Client: This site on a bacterial ASCH domain-containing protein sets oily and aromatic side chains among charges of both signs. How does a 91-residue minibinder cover the greasy parts while accommodating the charges?

The target: MMKFSKEYSKLTKKRFTTIRKNTRRYKPESIYDIITPKQKFRARIISREYITKKDITDFIALYDADCFYKRELIELLEKWYGEHFDDFVLITLERIDE

The starting binder: SRRRRRRRIRRLVERLARLYEEARRSGSRRAAREGSEVLRQLAEADAANAELFRRMAELQERAIAAGSAARYFRKNRRLFENFFRSVYESL

Folding the sequences together gives this model.
């Protein structure tokens, strides 16, 4: 299960991303239930990429979090995981159409 | 004319993908600036993604102005490919 606290614009798209802390959970080809405030659907992980905060671009911030500047997304990650935490994965998912 | 609109979006996405590849490989400022124009045309044609296309044009213009366009296209290559496929498959 993957929860999203907000109806990000990415969640209407066939492929979308999420940035999570680097754990062993998010393996390619795994299928997850996607839970948002307004929707429930299934998606398959099609890629997993190790990233640090310095790898975050303005486009990643726009696409992943509806932020126009990478600083905005970096600040959110620091708020959630602590200022010194820097071990993330960028997960790409593909919606499974029912 | 919805069929014509879908065909136009398809052609624009295909052109954009080629321009992004050129800008990524060569650092071509021309390819990046042409890409910005294609994004604006896509924003006019594809209401569902219009705001995202307009903001993408703004982001790459910033990368061009900062002299970092090639790096911008390289760092985002996979995400661009996934987004373009998502647009294409929604037609």

Consultant: It lays helix 3 across target F59, L62 and F68, while helix 4 runs from target T57 past Y63 to the basic stretch K13, K14 and R15. All structures and binding effects here are computed, not measured. Each design is built on and compared with the best so far, called the reference.

Client: Binder S86 hydrogen-bonds to the backbone of target K14. Does S to D at position 86 enhance predicted binding?

Consultant: No, it is predicted to reduce binding. D86 rests against target K14 and bonds to the backbone of both K14 and R15, but forms no salt bridge. Perhaps those bonds do not repay the cost of stripping water from a carboxylate.

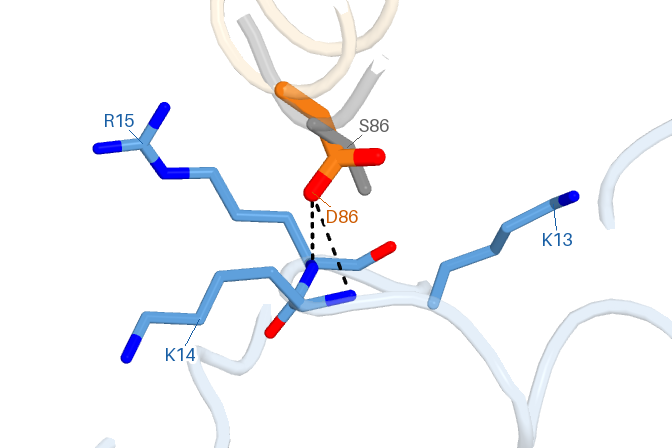
S to D at position 86 beside target K13, K14 and R15, with the old side chain gray, the new one orange and target residues blue. Here and below, any dashes link polar atoms that lie close in one sampled model; a bond that most other predictions lack is treated as absent in the text.

Client: Binder R85 lies against target R15, like charge beside like. Is weaker binding expected from R to E at position 85 together with S to D at position 86?

Consultant: Yes, much weaker binding is predicted. Neither acid forms a salt bridge, although E85 still touches target R15, and binder L59 loses contact with target L62. Simply placing acids near bases seems insufficient.

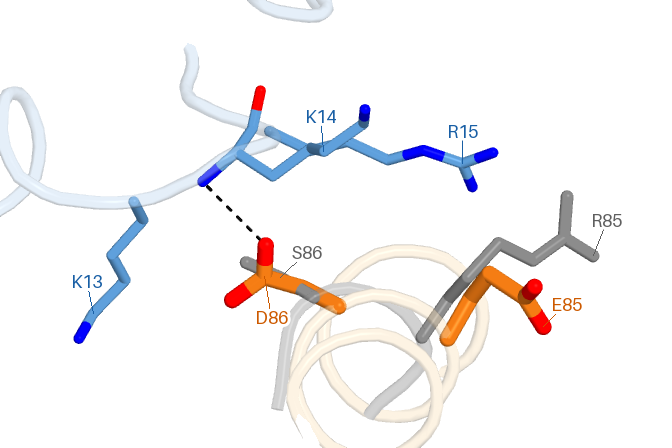
R to E at position 85 and S to D at position 86, near target K13, K14 and R15.

Client: Binder N76 hydrogen-bonds to target T57, and both it and F80 touch target F59. Do N to D at position 76, F to H at position 80 and S to D at position 86 make a better or worse binder?

Consultant: A better one, by prediction, and it becomes the reference. D76 and H80 keep their predecessors' contacts, while D86 now forms a salt bridge with target R15. That may help, but D86 alone is unfavorable, and no single substitution can take the credit.

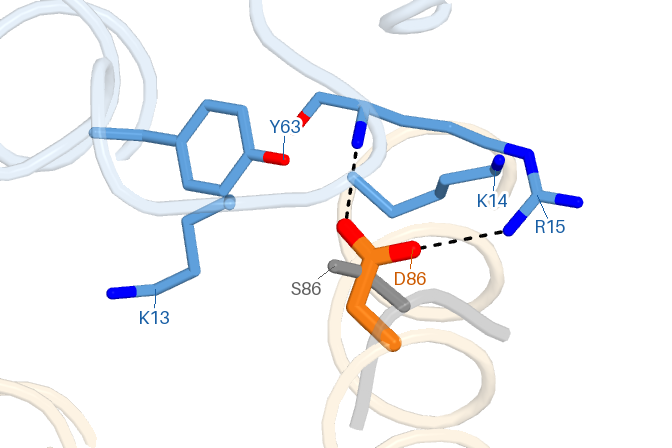
S to D at position 86, with target K13, K14, R15 and Y63.

Client: Binder R55 touches target L62 and F68, L59 meets target D58 and F59, and F83 meets target K13 and Y63. Is modelled binding worse with R to Y at position 55, L to R at position 59 and F to Y at position 83?

Consultant: Yes, it is predicted to be far worse, with no reliable bound arrangement. Putting arginine's charge against an oily surface is a plausible cause, though the other substitutions may contribute.

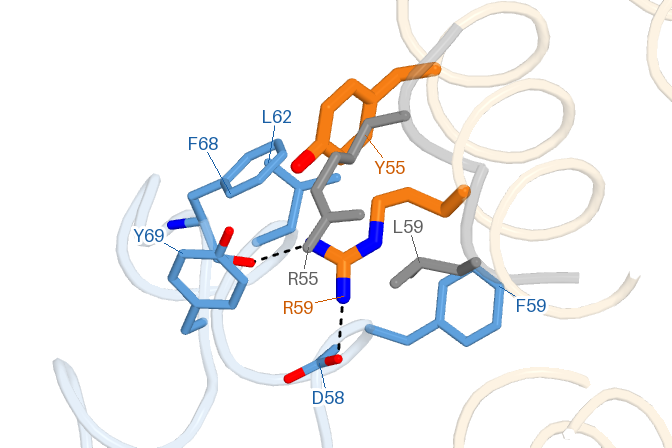
R to Y at position 55 and L to R at position 59, with target D58, F59, L62, F68 and Y69.

Client: Binder M56 and L59 both rest on target F59, and R85 on target R15. Do M to L at position 56, L to F at position 59 and R to Y at position 85 enhance computed binding?

Consultant: No, predicted binding falls sharply, and the binder's placement becomes uncertain. Positions 56 and 59 stay hydrophobic, so shape may matter around target F59, but the tyrosine's effect cannot be separated out.

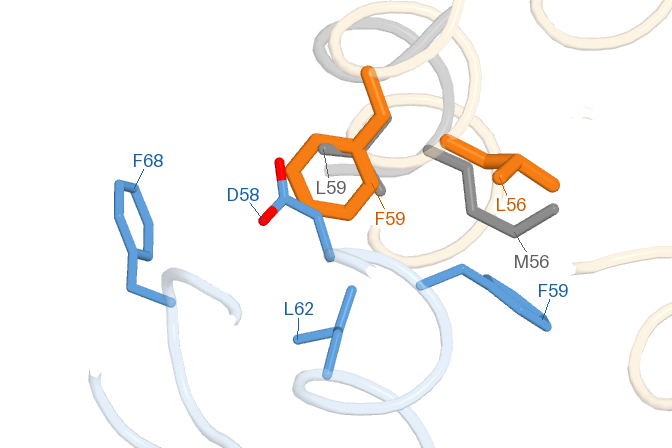
M to L at position 56 and L to F at position 59, with target D58, F59, L62 and F68.

Client: Binder H80 touches target F59, while D86 and E89 form salt bridges with target R15. Is weaker binding expected from H to F at position 80, D to K at position 86 and E to W at position 89?

Consultant: Yes, far weaker binding is predicted, and no dependable complex emerges. Removing both acidic partners of target R15 while adding a positive charge probably hurts, and losing H80 may too.

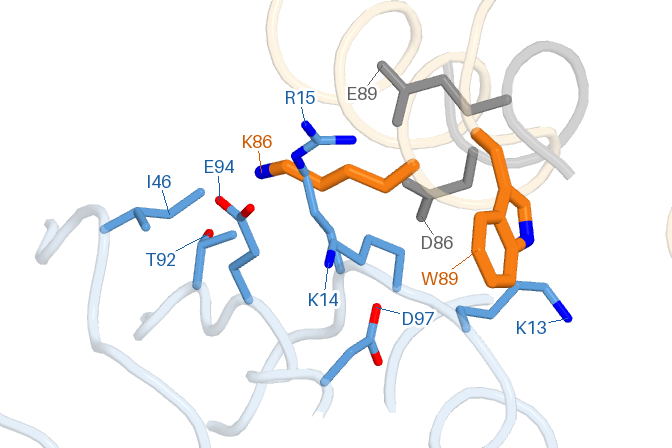
D to K at position 86 and E to W at position 89, overlaid on the earlier design's pose, near target K13, K14, R15 and E94.

Client: Binder L79 sits against target F59. Does L to F at position 79 make a better or worse binder?

Consultant: A much worse one in the prediction, without a trustworthy bound position. This substitution stands alone, so the loss belongs to it. The larger, rigid ring probably cannot fit where leucine does.

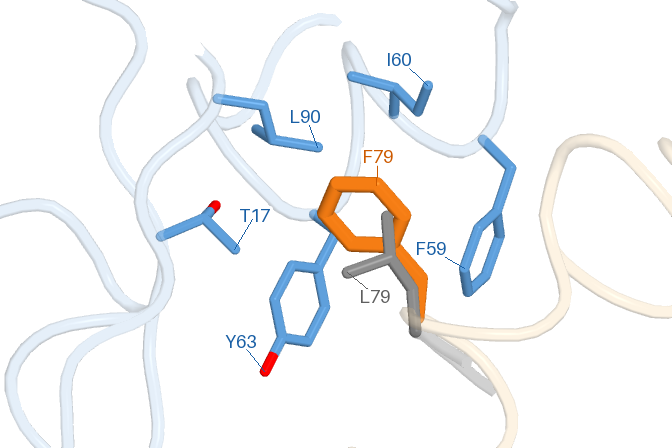
L to F at position 79 among target T17, F59, I60, Y63 and L90.

Client: Binder N49 hydrogen-bonds to target K13, R62 pairs with target D58, and R85 adjoins target R15. Is a design with N to D at position 49, R to A at position 62 and R to D at position 85 worse?

Consultant: No, predicted binding is about equivalent, so the reference stays. D49 and D85 form salt bridges with target K13 and R15, and binder R78 gains one with target E49. However, the bridges from binder positions 62 and 89 disappear, so gains and losses may cancel.

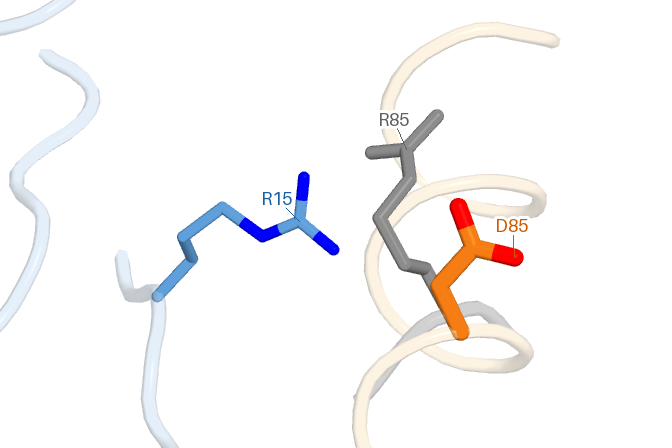
R to D at position 85 beside target R15.

Client: Binder D76 bonds to target T57, D86 pairs with target R15, and Y88 has no lasting contact. Do D to N at position 76, D to S at position 86 and Y to L at position 88 enhance predicted binding?

Consultant: No, modelled binding is essentially unaltered, and the reference stands. N76 keeps the bond to target T57, S86 bonds to the backbone of target K14 and R15, and binder L52 and L79 gain packing. Neither aspartate appears essential here. That hints at a role for the retained H80, although L88 clouds the comparison.

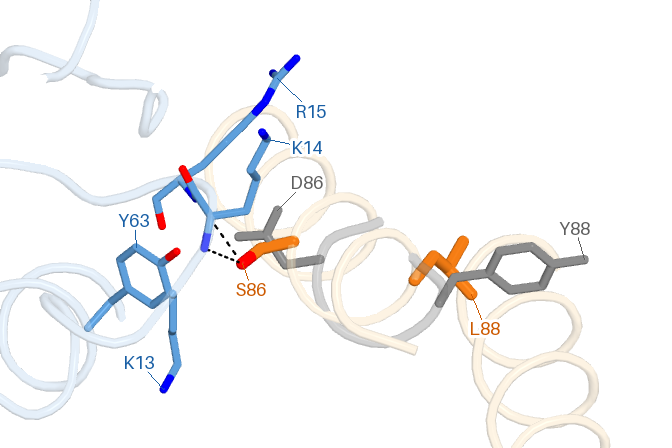
D to S at position 86 and Y to L at position 88, with target K13, K14, R15 and Y63.

Client: Binder S1 has no stable contact, and L52 leans on target L62. Is weaker binding expected from S to G at position 1 and L to H at position 52?

Consultant: No, better binding is predicted, and this becomes the reference. H52 still touches target L62, while binder R78, L79 and D86 pick up target E49, Y63 and K13, respectively. Histidine's flat, polar ring may suit the edge of the oily patch, but its effect is not separated from the glycine's.

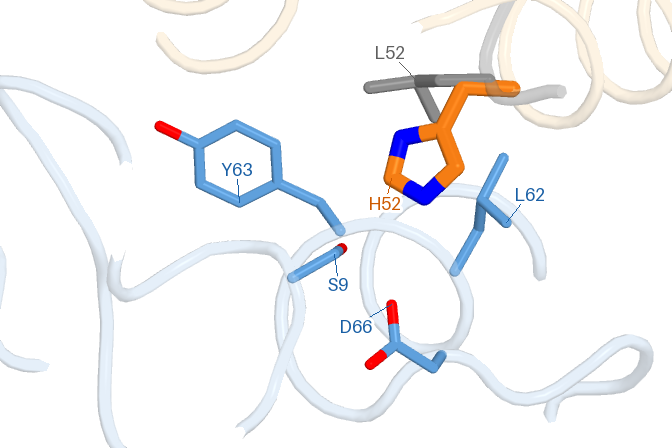
L to H at position 52, with target S9, L62, Y63 and D66.

Client: Binder S36, in helix 2, makes no persistent contact with the target. Is the binder better or worse with S to V at position 36?

Consultant: It is predicted to be better, and V36 joins the reference. It makes no persistent contact either, so the interface does not explain the gain. Valine might improve packing within the binder.

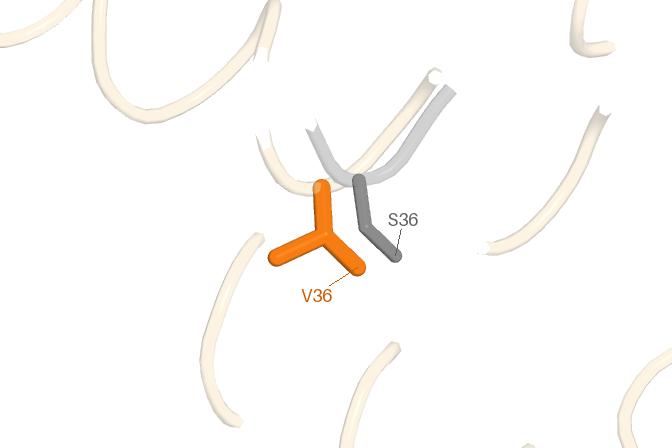
S to V at position 36, with no target residue near enough to draw.

Client: Binder L59 now touches target D58, F59, L62 and F68, while Y72 only grazes target F59. Is predicted binding worse with L to F at position 59 and Y to I at position 72?

Consultant: Yes, computed binding is far worse. The new phenylalanine keeps leucine's neighbors, but I72 makes no lasting contact, binder R62 loses target Y69, and binder F83 loses target K13. The bulkier ring may shift the helices, though replacing Y72 could also matter.

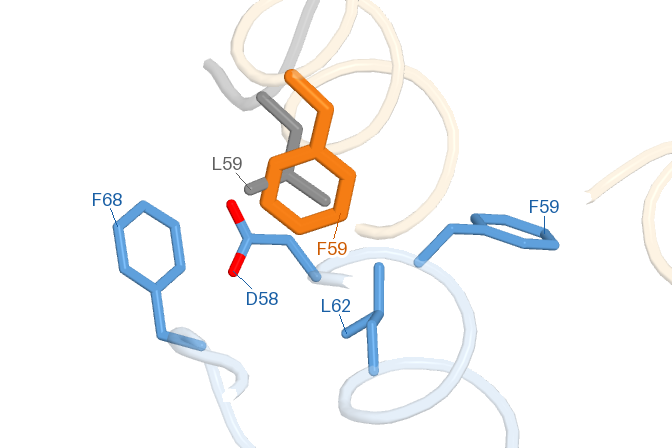
L to F at position 59 among target D58, F59, L62 and F68.

Client: Binder N49 hydrogen-bonds to target K13, and A65 has no regular target partner. Do N to D at position 49 and A to G at position 65 enhance modelled binding?

Consultant: No, expected binding is about the same, and neither is kept. D49 forms a salt bridge with target K13, and G65 gains no contact. A charge pair on a loop may be worth little more than the hydrogen bond it replaces, or glycine may offset a gain by loosening helix 3.

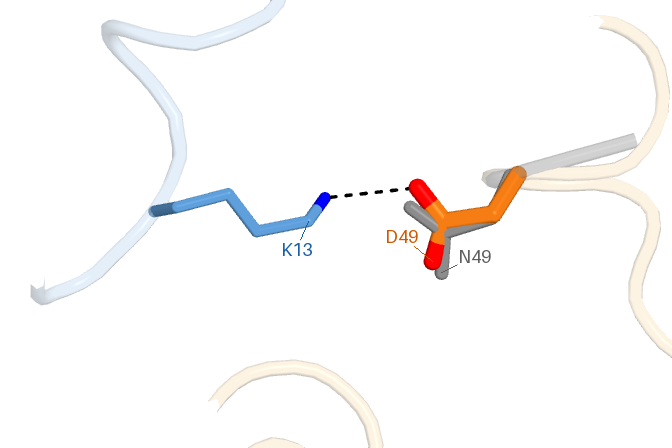
N to D at position 49 beside target K13.

Client: Binder R62 pairs with target D58 and touches target Y69, E81 lacks a consistent contact, and D86 pairs with target R15. Is weaker binding expected from R to A at position 62, E to Q at position 81 and D to S at position 86?

Consultant: Yes, much weaker binding is predicted, with no convincing placement. A62 and S86 each appear in an earlier design that holds level. Losing both salt bridges without replacements may be too much, though Q81 could contribute.

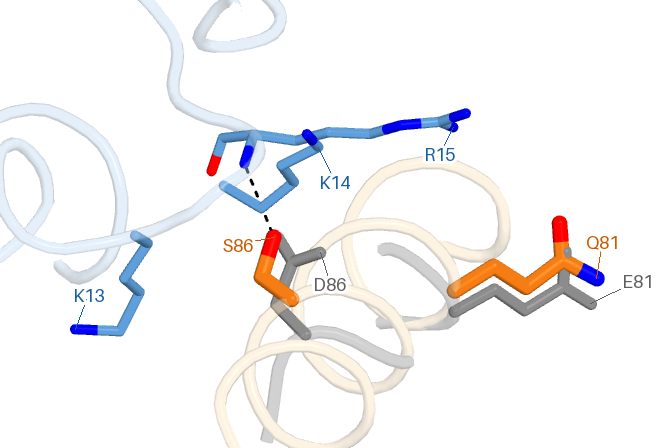
D to S at position 86 and E to Q at position 81, with target K13, K14 and R15.

Client: Binder L39 has no stable target contact, K75 lies against target D55 and T57, and D86 engages target K14 and R15. Do L to E at position 39, K to R at position 75 and D to S at position 86 make a better or worse binder?

Consultant: A far worse one is predicted, and its geometry is too uncertain to read contacts from. Since S86 is tolerated in another design, glutamate may be disturbing the fold around helix 2, or arginine may fit poorly. The cause is unresolved.

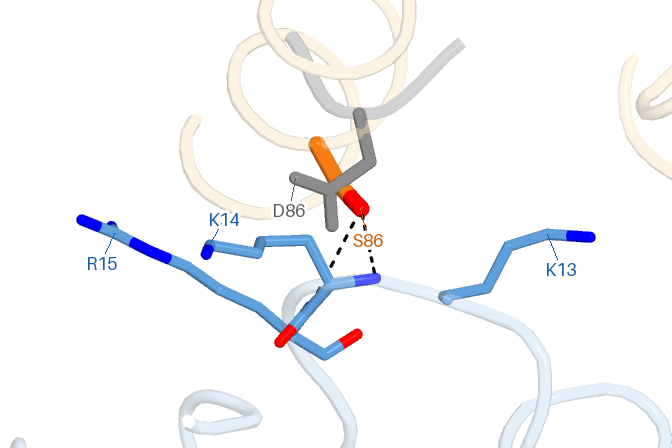
D to S at position 86 near target K13, K14 and R15.

Client: Binder E89 now only brushes target R15. Is the design with E to A at position 89 worse than the reference?

Consultant: Yes, predicted binding is far worse. A89 has no lasting contact, and binder D86 loses its salt bridge with target R15, although binder N82 gains a hydrogen bond there and binder L79 reaches target I60. E89 may help hold that arginine where D86 can pair with it.

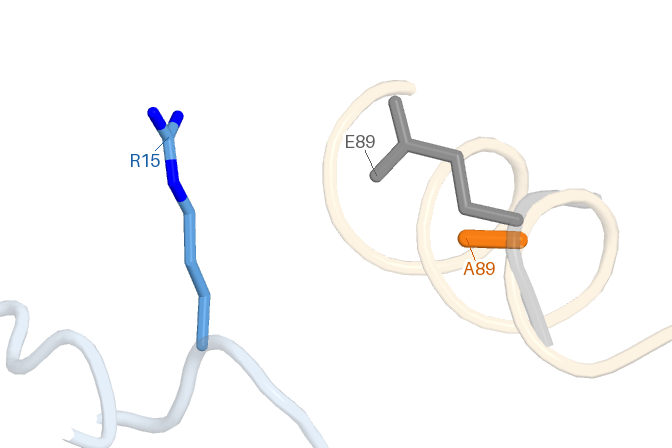
E to A at position 89 beside target R15.

Client: Which design is best overall?

Consultant: The reference that gains V36, predicted to bind far better than the start, with a confidently modelled interface. It also carries G1, H52, D76, H80 and D86.

Its sequence: GRRRRRRRIRRLVERLARLYEEARRSGSRRAAREGVEVLRQLAEADAANAEHFRRMAELQERAIAAGSAARYFRKDRRLHENFFRDVYESL

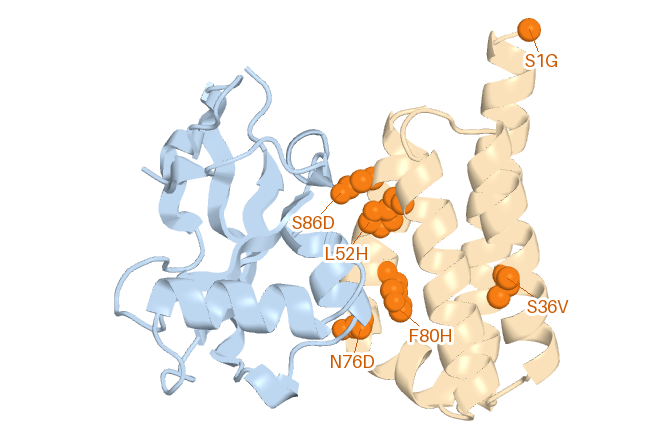
The whole final complex, with the target pale blue, the binder pale orange and side chains that differ from the start as orange spheres.

Client: What does this target want from a binder?

Consultant: The predictions favor aliphatic side chains around target F59, supplied by binder M56, L59 and L79, with H80 alongside and the rings of H52 and F83 against target Y63. Around that core, the best design has a hydrogen-bonding side chain at position 76 for target T57, and arginines at 62 and 78 for target D58 and E49. Near target R15, the predictions favor keeping binder E89 with D86, although serine can serve at 86 in some settings. Away from the interface, they favor valine over serine at 36.

They disfavor phenylalanine at 79 and alanine at 89. Every design replacing L59 also fares badly, though always alongside other substitutions. Extra acids facing the basic stretch bring no dependable predicted gain, so each charge needs judging together with its neighbors.